Target: UPF0122 protein Teth39_1278 from Thermoanaerobacter pseudethanolicus.

Target sequence: MDDDFLFMTLLYDFYGALLTDKQREIFEMYYLNDYSLGEISELLDISRQGVYDTLKRAESSLEFFEEKLGLVKRHQEIMNKLDKIKKGIEIIRERERDPEILKIIEEIAREIEELNP

Starting nanobody (VHH), numbered sequentially rather than by an antibody scheme: QLQLVESGGGLVQPGGSLRLSCAASGFEIVLPSMAWVRQPHGKGLEYIATIYDYSDNKWYSDSVKGRFTISRDNAKNTLYLQMNSLKPEDTAMYYCAKTDDGRGPNPKIDYKGQGTQVTVSS

All structures and binding outcomes here are computed predictions, and none comes from an experiment.

## Design 1: p.Asp101Ser

Binder Asp101 rests against target Ser36 and forms a salt bridge with target Arg48. If p.Asp101Ser is introduced, the predicted verdict for binding is no change.

The serine cannot be placed reliably, so its contacts are unknown. The result suggests that a negative charge here is dispensable. The starting sequence remains the parent, the design on which the next mutation is made.

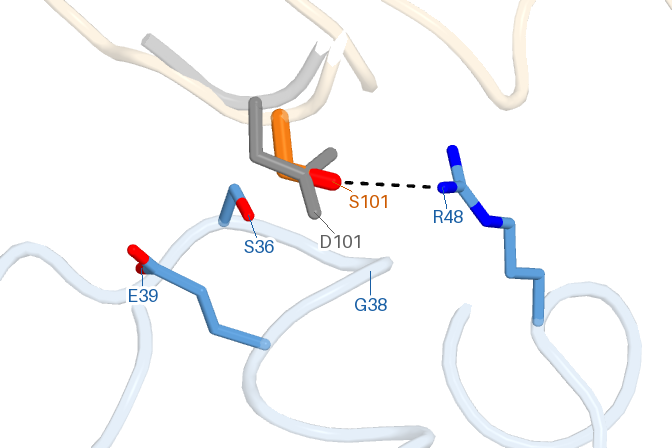
Close-up of p.Asp101Ser, with the old side chain in gray, the new one in orange, and target Ser36, Gly38, Glu39 and Arg48 in blue. These views use one predicted model apiece and draw its polar contacts as dashes; the text follows the consensus of the predictions, so the two can differ.

## Design 2: p.Tyr54Gly

Binder Tyr54 lies among target Tyr30, Leu37, Tyr52, Leu55, Lys56 and Glu59, hydrogen bonding to Glu59 and the Lys56 backbone. In the presence of p.Tyr54Gly, predicted binding to the target appears enhanced.

Glycine makes only a backbone hydrogen bond to target Lys56. The ring may have crowded this site despite its many contacts, or glycine may allow a more favorable loop conformation. This design becomes the parent.

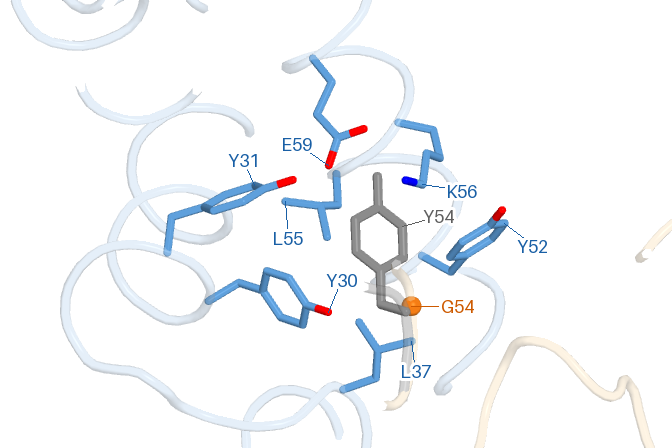
The p.Tyr54Gly site with target Tyr30, Leu37, Tyr52, Leu55, Lys56 and Glu59.

## Design 3: p.Asn57Arg

Binder Asn57 touches target Phe5. The computed annotation for p.Asn57Arg is probably a slightly better binder.

Arginine keeps the Phe5 contact and adds a salt bridge to target Asp34. A longer, positive side chain that reaches this acidic loop residue plausibly accounts for the small gain. The mutation is carried forward.

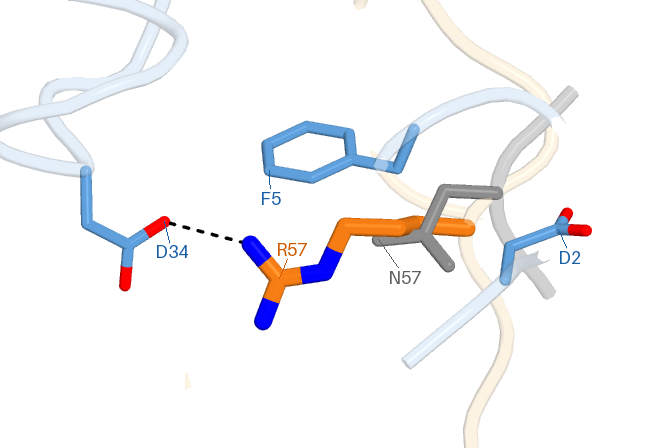
The p.Asn57Arg site with target Asp2, Phe5 and Asp34.

## Design 4: p.Asp101Phe

In the parent, binder Asp101 touches and hydrogen bonds to target Ser36 and pairs with target Arg48. If p.Asp101Phe is introduced, the predicted verdict for binding is impairment.

Phenylalanine lies against target Gly38 and Arg48 without those polar bonds, and binder Leu31 loses contact with target Gln49. Since serine is tolerated, the rigid, bulky ring is a likelier cause than the missing charge. The parent is kept.

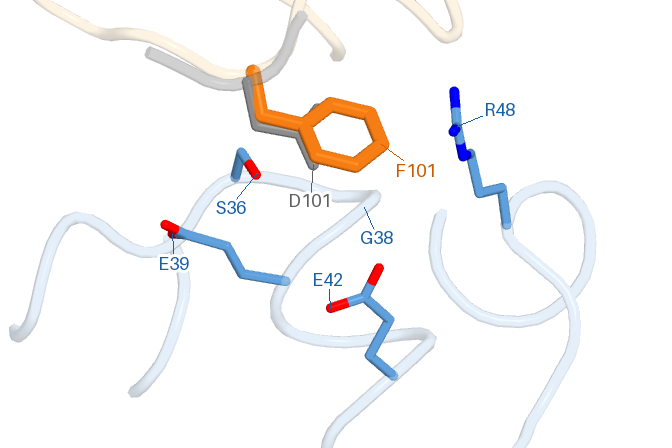
The p.Asp101Phe site with target Ser36, Gly38, Glu39 and Arg48.

## Design 5: p.Asp53Lys

Binder Asp53 sits against target Ser36 and Leu37 and hydrogen bonds to the Leu37 backbone, while its own backbone bonds to target Tyr30. In the presence of p.Asp53Lys, modelled binding appears greatly diminished.

The lysine's placement is too uncertain to assign contacts. A short carboxylate can accept a hydrogen bond from a backbone amide and lysine's side chain cannot, which may explain the large loss. The mutation is dropped.

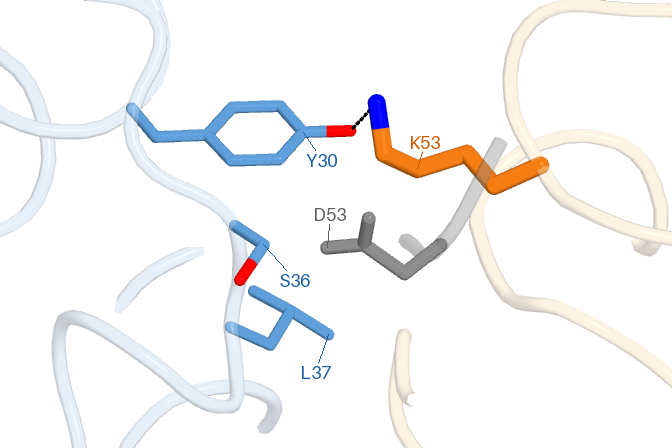
The p.Asp53Lys site with target Tyr30, Ser36 and Leu37.

## Design 6: p.Val30His

Binder Val30 leans on target Tyr52. The prediction marks p.Val30His as probably a slightly worse binder.

Histidine meets the same tyrosine, while binder Ser55 no longer nestles against target Tyr30. A polar ring may suit this spot a little less than an aliphatic side chain, though the contacts give no clear cause. The parent keeps valine.

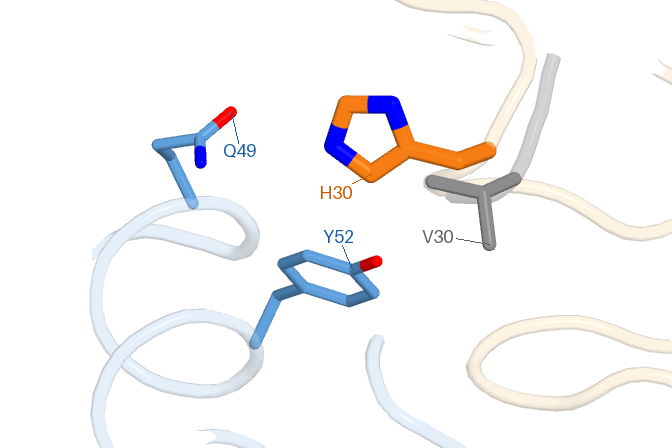
The p.Val30His site with target Gln49 and Tyr52.

## Design 7: p.Arg103Asn

Binder Arg103 forms a salt bridge with target Asp34, hydrogen bonds to the target Tyr35 backbone and touches target Ser36. If p.Arg103Asn is introduced, no change in binding is expected.

Asparagine only grazes Ser36. Binder Ser55, Arg57 and Asp101 lose their packing against target Tyr30, Phe5 and Ser36, respectively. Binder Asp100, however, gains a salt bridge to target Arg48, which may offset these losses. The parent is unchanged.

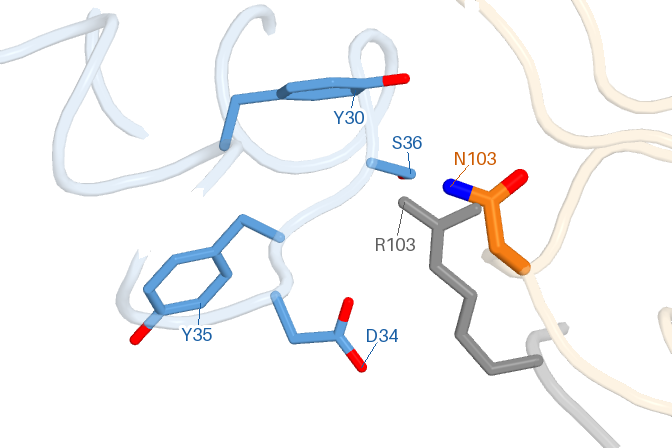
The p.Arg103Asn site with target Tyr30, Asp34, Tyr35 and Ser36.

## Design 8: p.Leu31Met

Binder Leu31 fits against Arg48, Gln49 and Tyr52 on a target helix. In the presence of p.Leu31Met, predicted binding appears diminished.

Methionine retains Gln49 and Tyr52 but loses Arg48. Elsewhere, binder Asp56 and Lys58 reach target Met1, and binder Asp101 hydrogen bonds to the target Gly38 backbone. These additions do not make up the difference, perhaps because branched leucine matches the helix surface better than flexible methionine. Leucine stays.

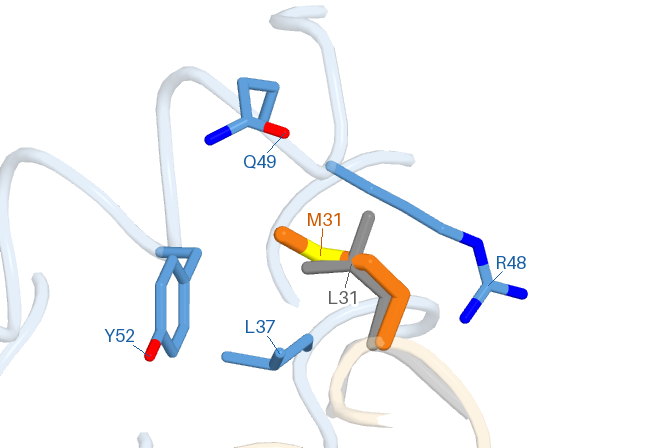
The p.Leu31Met site with target Leu37, Arg48, Gln49 and Tyr52.

## Design 9: p.Asp101Val

Binder Asp101 has its packing and hydrogen bond with target Ser36 and its salt bridge with target Arg48. The computed annotation for p.Asp101Val is probably a neutral change.

Valine bonds to Ser36 through its backbone and touches target Gly38 and Glu39. Binder Ser55 loses a hydrogen bond and packing with target Tyr30. The salt bridge again looks replaceable, provided the new side chain fits. The mutation is not retained.

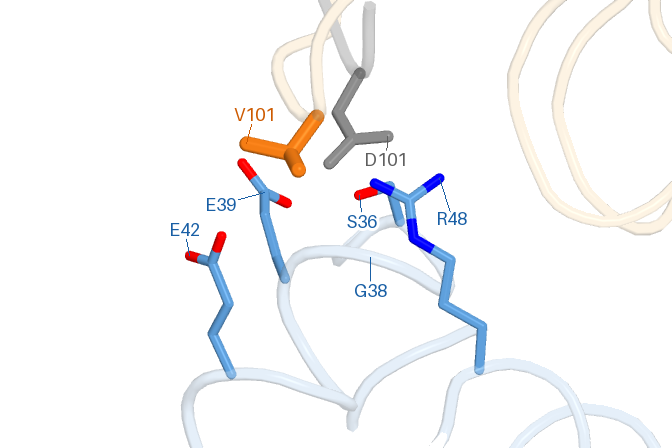
The p.Asp101Val site with target Ser36, Gly38, Glu39 and Arg48.

## Design 10: p.Val30Met

The only target partner of binder Val30 is Tyr52. If p.Val30Met is introduced, the modelled verdict for binding is no change.

Methionine contacts that tyrosine and nothing new. Either nonpolar side chain seems able to cover the ring, with no benefit from extra length. The parent stands.

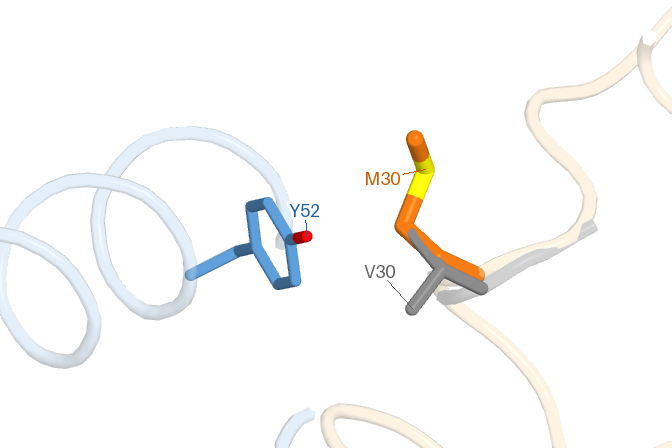
The p.Val30Met site with target Tyr52.

## Design 11: p.Asp53Ile

Binder Asp53 contacts target Ser36 and Leu37, with hydrogen bonds from its side chain to the Leu37 backbone and from its backbone to target Tyr30. In the presence of p.Asp53Ile, computed binding appears sharply diminished.

The prediction does not settle on a position for isoleucine. An uncharged replacement also fares badly, so charge reversal is unlikely to be the whole explanation for the lysine result. Both side chains lack a hydrogen bond acceptor for the target backbone, a plausible shared cause. Aspartate stays.

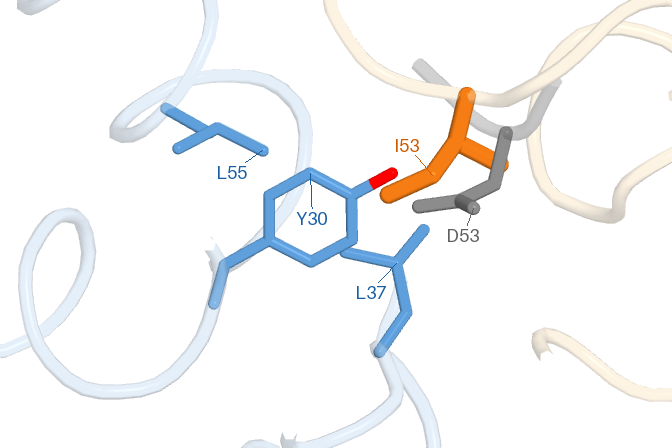
The p.Asp53Ile site, with the old binder overlaid on the new pose, and target Tyr30, Leu37 and Leu55.

## Design 12: p.Tyr52Arg

The binder's own Tyr52 makes no consistent contact with the target. The prediction marks p.Tyr52Arg as probably a better binder.

Arginine lies against target Tyr30, forms a salt bridge with target Asp34 and hydrogen bonds to the target Tyr35 backbone. Binder Arg103 also gains packing with Asp34 and a hydrogen bond to its backbone.

In exchange, binder Ser55 and Arg57 lose packing with target Tyr30 and Phe5, respectively. Binder Asp101 gives up its salt bridge to target Arg48 and sits near the like charge of target Glu39. A firmer hold on the acidic loop seems to outweigh these costs, and this design becomes the parent.

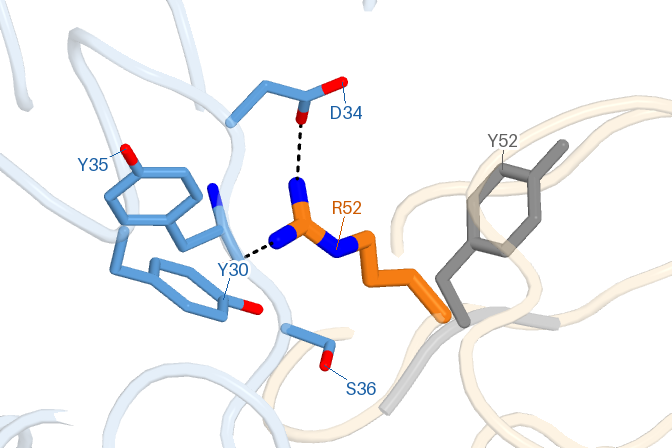
The p.Tyr52Arg site with target Tyr30, Asp34, Tyr35 and Ser36.

## Design 13: p.Ser55Leu

Binder Ser55 hydrogen bonds to target Tyr30. If p.Ser55Leu is introduced, binding is predicted to be impaired.

Leucine touches target Phe5, Tyr30 and Tyr31, but can hydrogen bond to Tyr30 only through its backbone. Binder Arg52 loses its packing with Tyr30, and binder Gly54 loses its bond to target Lys56. Binder Asp101 leaves target Glu39 and pairs with target Arg48 again. The likely cost is the missing hydroxyl, together with bulk that displaces neighboring binder residues. The parent keeps serine.

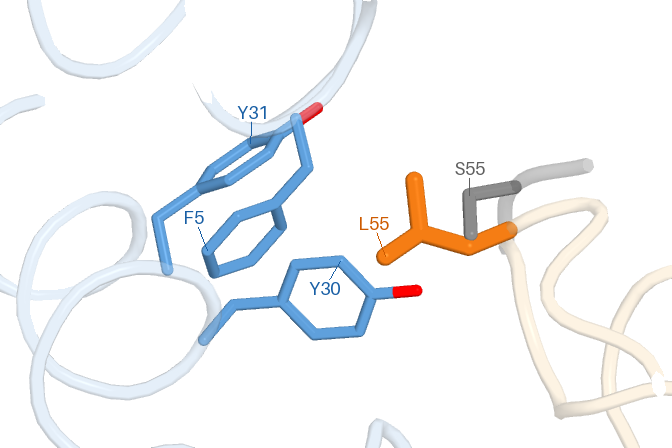
The p.Ser55Leu site with target Phe5, Tyr30 and Tyr31.

## Design 14: p.Pro32Tyr

Binder Pro32 makes only marginal contact with target Arg48. The computed annotation for p.Pro32Tyr is probably a slightly better binder.

Tyrosine lies against Arg48 and hydrogen bonds to it, and the backbone of binder Leu31 gains a bond to the same arginine. Together they may steady this long, flexible target side chain. The mutation is carried forward.

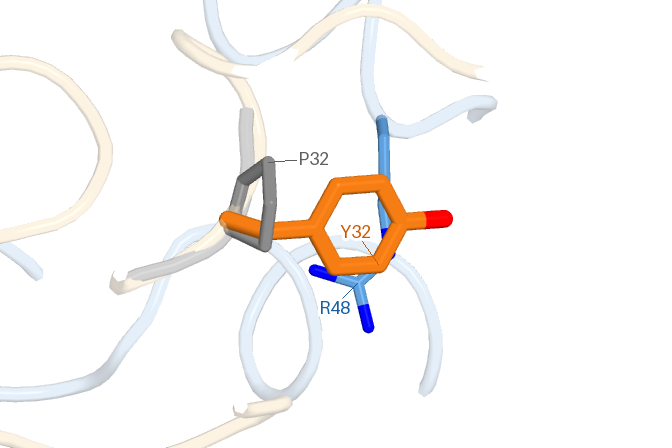
The p.Pro32Tyr site with target Arg48.

## Design 15: p.Asp101Met

Binder Asp101 now hydrogen bonds to target Ser36 and touches target Glu39, placing negative charges close together. In the presence of p.Asp101Met, predicted binding appears unaffected.

Methionine runs along target Gly38, Glu39 and Glu42. The binder Asp100 backbone gains a hydrogen bond to target Arg48, and binder Arg103 adds packing with target Tyr35 and Glu39. Relief of the repulsion may be balanced by loss of the Ser36 bond. The parent is kept.

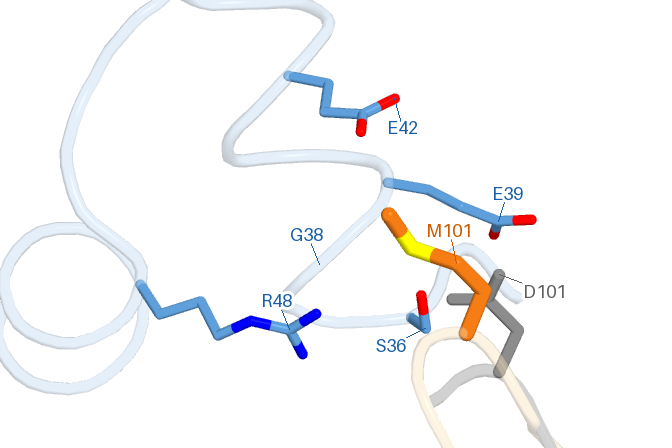
The p.Asp101Met site with target Ser36, Gly38, Glu39, Glu42 and Arg48.

## Final design and target preferences

The best design in the series is p.Pro32Tyr/p.Tyr52Arg/p.Tyr54Gly/p.Asn57Arg. Its predicted binding is far better than that of the starting nanobody, and its interface is modelled with moderate confidence.

Final sequence: QLQLVESGGGLVQPGGSLRLSCAASGFEIVLYSMAWVRQPHGKGLEYIATIRDGSDRKWYSDSVKGRFTISRDNAKNTLYLQMNSLKPEDTAMYYCAKTDDGRGPNPKIDYKGQGTQVTVSS

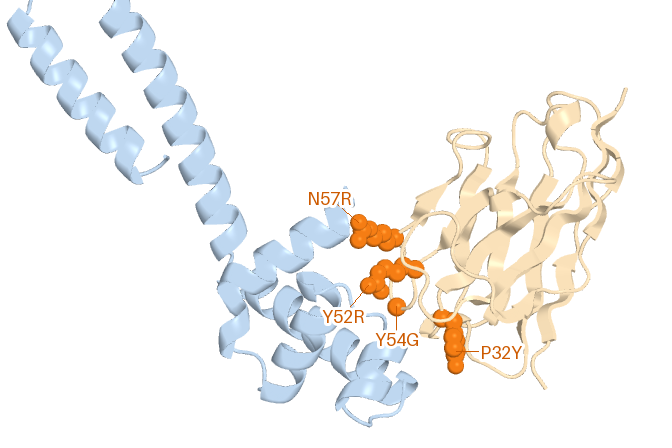
The whole final complex, with the target in pale blue, the binder in pale orange, and side chains that differ from the start as orange spheres.

The predictions favor a binder that engages target Tyr30 and the stretch from Asp34 to Leu37 with well-placed polar groups. Binder position 53 is the most sensitive one tested and favors aspartate, probably for its bond to the target backbone. Arginine at binder position 52 complements target Asp34. Arginine at 57 gives a slight gain when introduced, although in the final complex it touches only target Asp2. Between them, small residues are favored: glycine at 54 and a hydrogen-bonding serine at 55.

Against target Arg48, Gln49 and Tyr52, the predictions favor leucine at binder position 31, with slight preferences for tyrosine at 32 and an aliphatic side chain at 30. Binder positions 101 and 103 are more permissive: serine, valine and methionine each match aspartate at 101, and asparagine matches arginine at 103 in the parent where it is tested.

The binder residues predicted to be most harmful are lysine and isoleucine at 53. Leucine at 55, methionine at 31, phenylalanine at 101 and, mildly, histidine at 30 are also disfavored. At 54 and 55, bulky side chains touch more of the target yet give weaker predicted binding, so added contact alone is a poor guide.